Student: A tyrosine on a glycine-rich loop marks this site on the Nicotiana protein called Inactive protein RESTRICTED TEV MOVEMENT 1-like.

The target is: MNMIKVGPVGGYGVRKISTIWDEKGRDQVAGFLITYDKHSVYSLQFMYYENGRLVLSNRHGASDDEKRNYATVVFDYASEYLTSISCSVKHGPLMFMSSIKFGTNKGSYGLFGSPSTDGNDIDFNLSIGNRCLFGGFHGSENCHGVGSIGVYLKTESNDQDNKASKRTKIY

The starting 70-residue minibinder is: MRKLTKKESVIFQVLMSNLIIAQSKGDEEAIEKTKKEFDEKFGDADEYVKEYLKLQEKGIEPVVEMIEVI

Predicted complex (target, then binder):
Amino acid sequence: MNMIKVGPVGGYGVRKISTIWDEKGRDQVAGFLITYDKHSVYSLQFMYYENGRLVLSNRHGASDDEKRNYATVVFDYASEYLTSISCSVKHGPLMFMSSIKFGTNKGSYGLFGSPSTDGNDIDFNLSIGNRCLFGGFHGSENCHGVGSIGVYLKTESNDQDNKASKRTKIY
Amino acid sequence: MRKLTKKESVIFQVLMSNLIIAQSKGDEEAIEKTKKEFDEKFGDADEYVKEYLKLQEKGIEPVVEMIEVI
């Protein structure tokens, strides 16, 4: 299966304390578990529909703290699928995800967290499209929380080689 | 080539992500829009984009190699 890696977007600002996580090929997303507050997204855990069951991924981010908000998002998996992720990243001495919002074909979930008022946040959107294109998540974590996030997108047929050649000629 | 600052690296990652998504969909309008944003924010971004794609092809995480370490 051929996949294009999009991103990550976010921080590797202190490389030795940042850990990369990778869920390539886990494409049947059914939900998310999120810890956050009004300043940060501290952890993400993905829920997948696999072999007729709902299965949780490893938790990505900082250790749990009872003082944080906890949200559980569960899709109507039969008819609802992830179409986009909208995020903000605080770019400072330590870079981390300050907000996240999940888009589906039926609506959106979020905003979880919020950008800071000090102007050190950058907003971005990762467009996935339809269910067939999503190929997994990747990202990083640090001692504060989620550091960066990206997605894998599936490529279609050998006809995609012409688009890849076109991309190369552009640059 | 000069390494990117932390702020520059996040902006660059956003633009590269948008470009890669647009190319994967064959969306020529989005490709052109993103290239204009690259030129506005970075001037001649050609060297950085080529380095990013080269590192990605080798399986090396580009942002780790292209960001200024402080």
């Amino acid at each position: 299966m051929n996949m294009i890696k999009v991103g990550p977007v976010g921080g590797y600002g202190v490389r030795k304390i940042s850990t990369i996580w990778d869920e390539k090929g886990r494409d049947q997303v059914a939900g998310f578990l999120i810890t956050y507050d009004k300043h940060s997204v501290y952890s993400l855990q993905f829920m997948y529909y696999e072999n007729g069951r709902l299965v949780l991924s490893n938790r990505h981010g900082a250790s749990d703290d009872e003082k944080r908000n906890y949200a559980t998002v569960v899709f109507d998996y039969a008819s609802e699928y992830l179409t986009s992720i909208s995020c903000s990243v605080k770019h400072g001495p330590l870079m981390f995800m300050s907000s996240i919002k999940f888009g589906t074909n039926k609506g959106s979930y979020g905003l979880f967290g919020s950008p800071s008022t000090d102007g050190n946040d950058i907003d971005f959107n990762l467009s996935i499209g339809n269910r067939c294109l999503f190929g997994g998540f990747h990202g990083s974590e640090n001692c504060h929380g989620v550091g960066s996030i990206g997605v894998y997108l599936k490529t279609e047929s050998n006809d995609q080689d012409n688009k890849a050649s076109k991309r190369t000629k552009i640059y | 080539m000069r390494k990117l600052t932390k702020k520059e690296s996040v902006i660059f990652q956003v633009l590269m992500s948008n470009l890669i998504i647009a190319q994967s969909k064959g969306d020529e309008e989005a490709i052109e829009k993103t290239k204009k944003e690259f030129d506005e924010k970075f001037g001649d971004a050609d060297e950085y984009v080529k380095e990013y794609l080269k590192l990605q092809e080798k399986g090396i995480e580009p942002v780790v190699e292209m960001i200024e370490v402080i």

How do they meet?

Tutor: The structures and outcomes here are all computational predictions, not measurements, and only experiments could confirm them. In the model, the binder's first helix runs from target Met95 past Phe124 to Ser127, while binder Glu61, Val63 and Val64 gather at that tyrosine, target Tyr12.

Student: The first candidate is F38S/D46N. Binder Phe38 has no stable target contact, and Asp46 grazes target Tyr171. What happens?

Tutor: It scores below the start, which remains the current lead. No reliable pose emerges. Phe38 may support the binder's fold, but either mutation could be responsible.

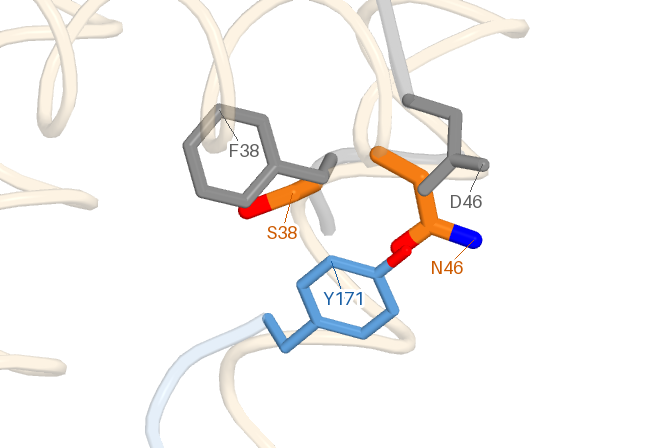
F38S/D46N with target Tyr171, showing old side chains in gray, new ones in orange and target residues in blue. The close-ups each come from a single predicted structure, whose polar contacts are dashed; the text follows the consensus of the predictions, so the two can differ.

Student: What about S24V? This first-helix serine brushes target Ile4 and Leu153.

Tutor: The modelled interface improves greatly, making this the current lead. Valine rests against Leu153, and binder Val10 gains target Met95. A nonpolar side chain probably suits this greasy patch better than a hydroxyl.

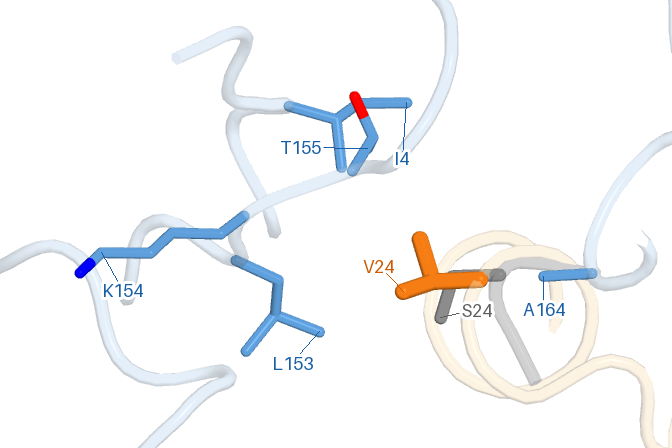
S24V with target Ile4, Leu153 and Thr155.

Student: Next is V10W/Q23I. Binder Val10 sits against target Met95 and Ile122; binder Gln23 meets target Ile170 and hydrogen-bonds to the Thr168 backbone.

Tutor: It comes out behind the current lead in the prediction. Tryptophan adds target Gly10 and Val89, and isoleucine meets Tyr171, but the pose shifts and contacts with target His91 and Ser127 are lost. The large ring may be displacing the helix.

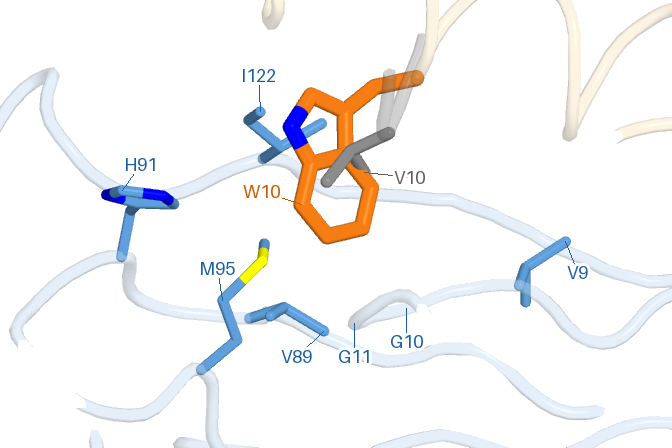
V10W with target Gly10, Val89, Met95 and Ile122.

Student: And V14L/E61Q? Binder Val14 lies on target Phe124, and binder loop residue Glu61 on target Tyr12.

Tutor: The calculation strongly disfavors it and gives no dependable pose. Leucine might crowd the helix face, or the lost charge might matter near target Lys5.

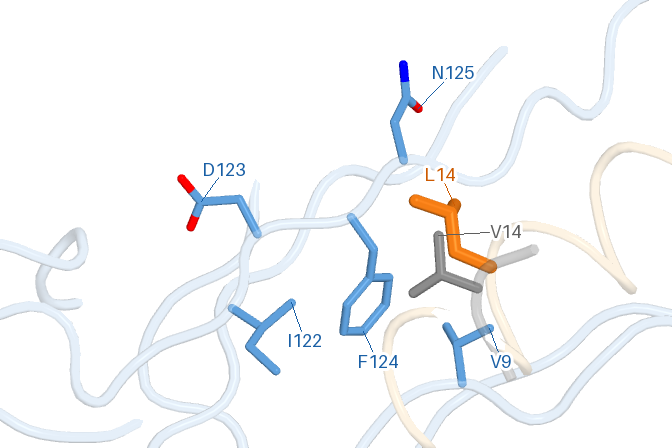
V14L with target Val9, Ile122 and Phe124.

Student: Q23L/K25L replaces binder Gln23, still at target Thr168 and Ile170, along with binder Lys25, which hydrogen-bonds to target Ser127 and touches Leu133.

Tutor: This scores above the current lead and replaces it. Leu23 has no settled contact, and Leu25 only skims target Ser127 to Gly129 and Leu133. Elsewhere, binder Lys6 and Tyr52 gain hydrogen bonds to the target backbone at Gly92 and Lys5, and binder Val14 reaches target Val9. The binder may seat better overall, though the leucines' own contacts explain little.

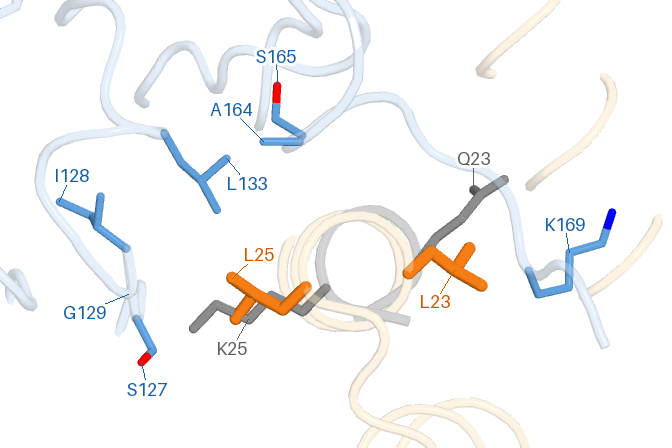
Q23L/K25L with target Ser127, Ile128, Gly129 and Leu133.

Student: How does Q13F/V64M fare? Binder Gln13 touches target Val9 and Tyr12 and hydrogen-bonds to the Gly10 backbone. Val64, in the binder's fourth helix, now has no regular partner.

Tutor: It scores far below the current lead. Phenylalanine merely grazes target Pro8 and Val9, and methionine finds no lasting contact. Binder Asn18 gains hydrogen bonds, but Lys7 and Val10 lose target His91 and Met95. The likely problem is that a phenyl ring cannot hydrogen-bond to the loop's exposed backbone.

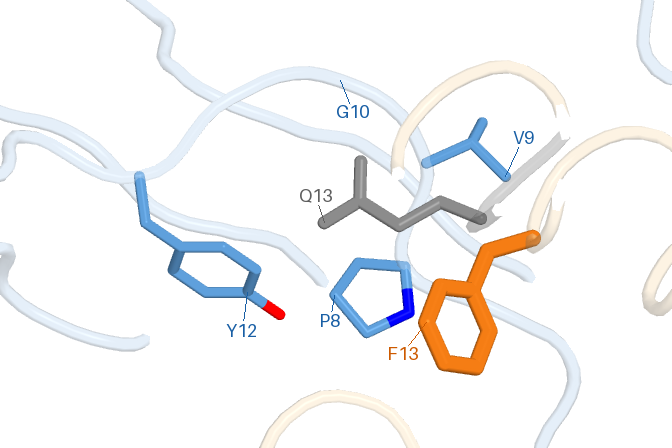
Q13F with target Pro8, Val9, Gly10 and Tyr12.

Student: V69T changes a binder strand residue that lightly touches target Tyr12.

Tutor: The modelled interface deteriorates. Threonine holds no steady contact, although binder Asn18 and Val63 gain some. Since threonine resembles valine in shape, its polarity is the probable cost.

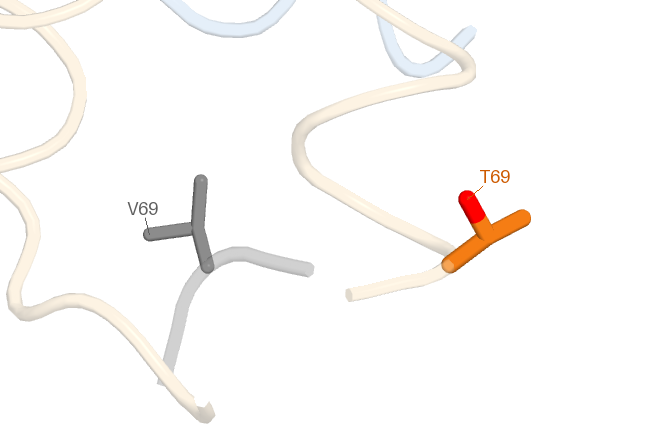
V69T, with the old binder overlaid on the new pose and no target residue near enough to draw.

Student: What does K7T/S9I do? Early in the first helix, binder Lys7 rests on target His91, and binder Ser9 brushes target Met95.

Tutor: It scores far below the current lead. Threonine moves to target Ile122 and isoleucine meets Tyr12. Binder Gln13 gains a hydrogen bond to the backbone of target Pro8, but binder Lys6 loses its bond to target Pro93. This end of the helix may be less well anchored.

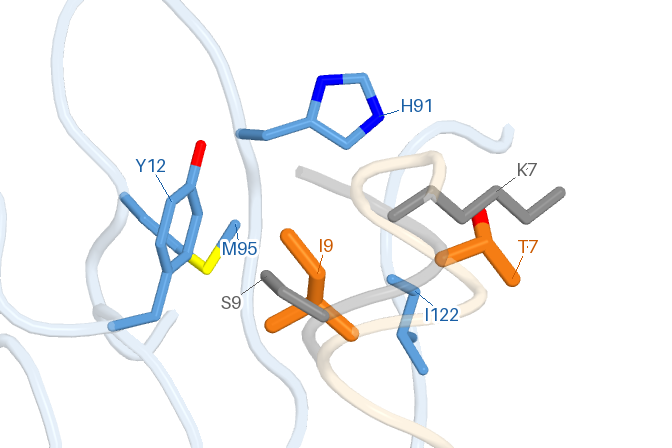
K7T/S9I with target Tyr12, His91, Met95 and Ile122.

Student: And I67K? Binder Ile67 shares a strand with Val69 and also brushes target Tyr12.

Tutor: That comes out far behind in the prediction. Lysine finds no stable partner, while the first helix gains contacts. The contacts hardly explain so large a drop; perhaps the strand needs a nonpolar residue to stay in place.

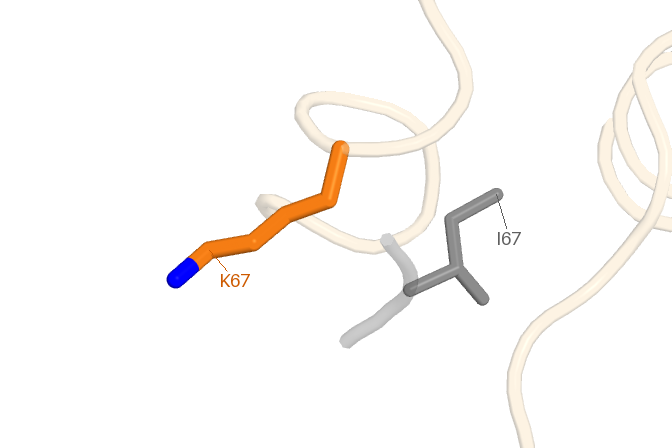
I67K, with the old binder overlaid on the new pose and no target residue within drawing range.

Student: Take V24I/I31Y. Binder Val24 rests on target Leu153, while Ile31, in the binder's second helix, has no consistent target contact.

Tutor: It is favored by the calculation and becomes the current lead. Ile24 spans target Ile4, Leu153 and Thr155, although binder Ile20 gives up Ile4. Tyr31 makes no steady contact. Fuller coverage of the patch is a plausible reason, but neither mutation is tested alone.

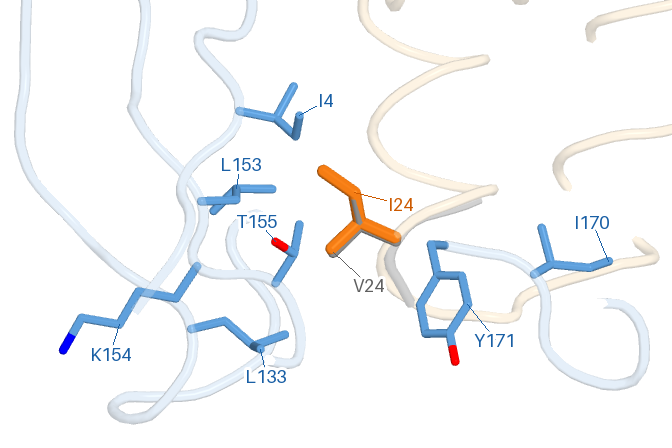
V24I with target Ile4, Leu153 and Thr155.

Student: What of Q13E/L25S? Binder Gln13 still holds the target's Gly10 loop, and Leu25 skims the region around target Ile128.

Tutor: The modelled interface deteriorates sharply. Glutamate hydrogen-bonds to the target backbone from Gly10 to Tyr12, and binder Ser25 makes a backbone hydrogen bond with target Arg131. Yet the pose shifts, and binder Lys6 and Val63 lose target Met95 and Tyr12. The new bonds may not repay the lost packing or the cost of burying a charge.

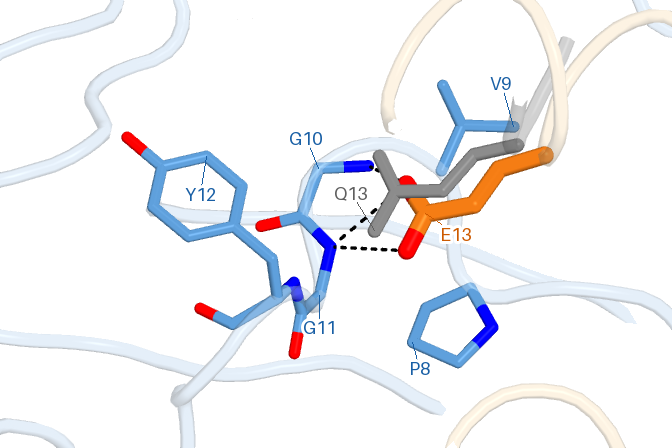
Q13E with target Val9, Gly10, Gly11 and Tyr12.

Student: V10M comes alone, at the valine against target Met95 and Ile122.

Tutor: It scores far below the current lead. Methionine keeps both partners and adds target Gly10 and Val89, as tryptophan does. This suggests that a compact side chain matters more here than extra reach.

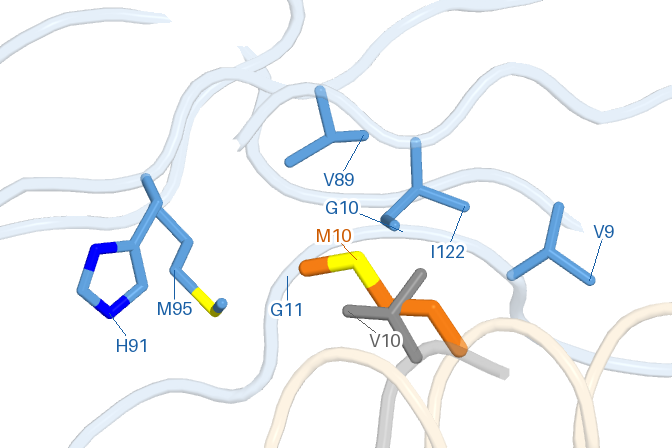
V10M with target Gly10, Val89, Met95 and Ile122.

Student: In I21V/E61P, binder Ile21 starts against target Val6, Leu126 and Ser127, and binder Glu61 has a salt bridge with target Lys5.

Tutor: The pair is heavily disfavored by the calculation. Valine loses Leu126, proline loses the salt bridge, and binder Ile24 slips off target Thr155. Reduced packing and lost charge pairing could both contribute.

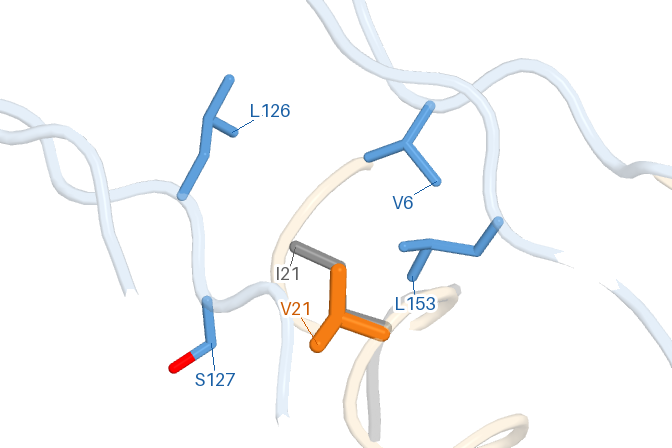
I21V with target Val6, Leu126 and Ser127.

Student: How about V10I/L23K? Binder Val10 has its usual target partners, Met95 and Ile122, and binder Leu23 now touches target Ile170.

Tutor: The prediction is about level, so the current lead stays. Isoleucine adds target Val89, while lysine lets go of Ile170. A side chain branched like valine seems tolerated at position 10, unless the two effects cancel.

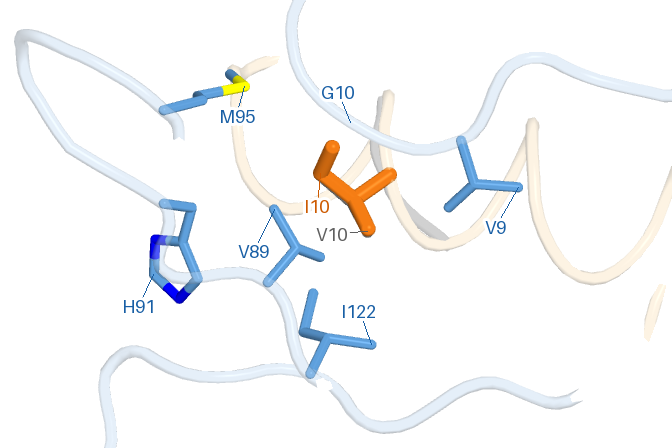
V10I with target Val89, Met95 and Ile122.

Student: And K7S/L25T? Binder Lys7 leans on target His91, and Leu25 lightly meets target Ser127 to Gly129 and Leu133.

Tutor: It falls far behind in the prediction. Serine only grazes target His91 and Ile122, threonine brushes Ile128 and Leu133, and binder Val63 loses target Tyr12. Short polar side chains probably cover these surfaces poorly.

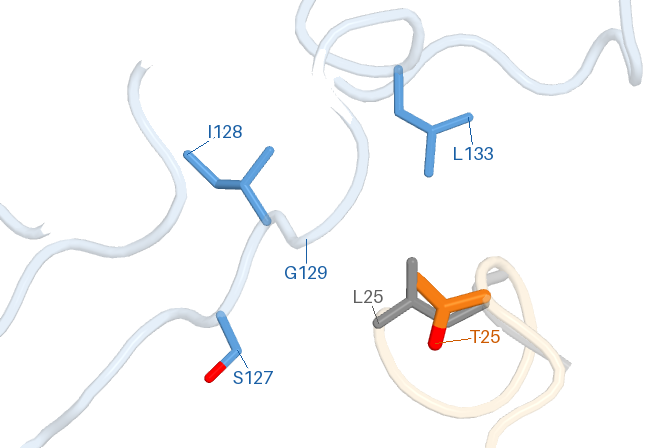
L25T with target Ser127, Ile128, Gly129 and Leu133.

Student: Which design is best overall?

Tutor: The one carrying Q23L/S24I/K25L/I31Y, which scores far above the start and has a confidently predicted interface: MRKLTKKESVIFQVLMSNLIIALILGDEEAYEKTKKEFDEKFGDADEYVKEYLKLQEKGIEPVVEMIEVI

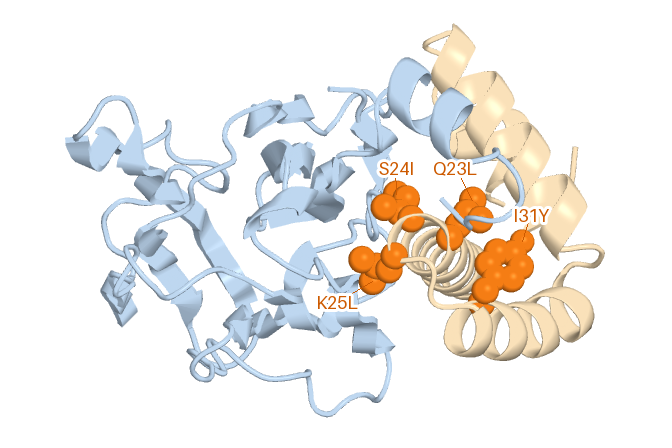
The final complex, with the target pale blue, the binder pale orange and side chains that differ from the start as orange spheres.

Student: So what does this target want from a binder?

Tutor: The predictions favor a first helix with closely fitted nonpolar side chains. The clearest case is valine or isoleucine at binder position 24, against target Leu153. They also favor valine or isoleucine at 10, against target Met95 and Ile122.

Paired mutations give less certain support for keeping binder Lys7 on target His91, Gln13 on the Gly10 backbone, Val14 on Phe124, Ile21 on Leu126 and Glu61 beside Lys5, and for leucine at binder position 25. Near target Tyr12, the calculation prefers binder Ile67 and Val69 to the polar replacements tried.

It disfavors long or bulky residues at 10, and candidates with phenylalanine or glutamate at 13 or short polar residues at 7 and 25. Extra contacts alone do not ensure better predicted binding.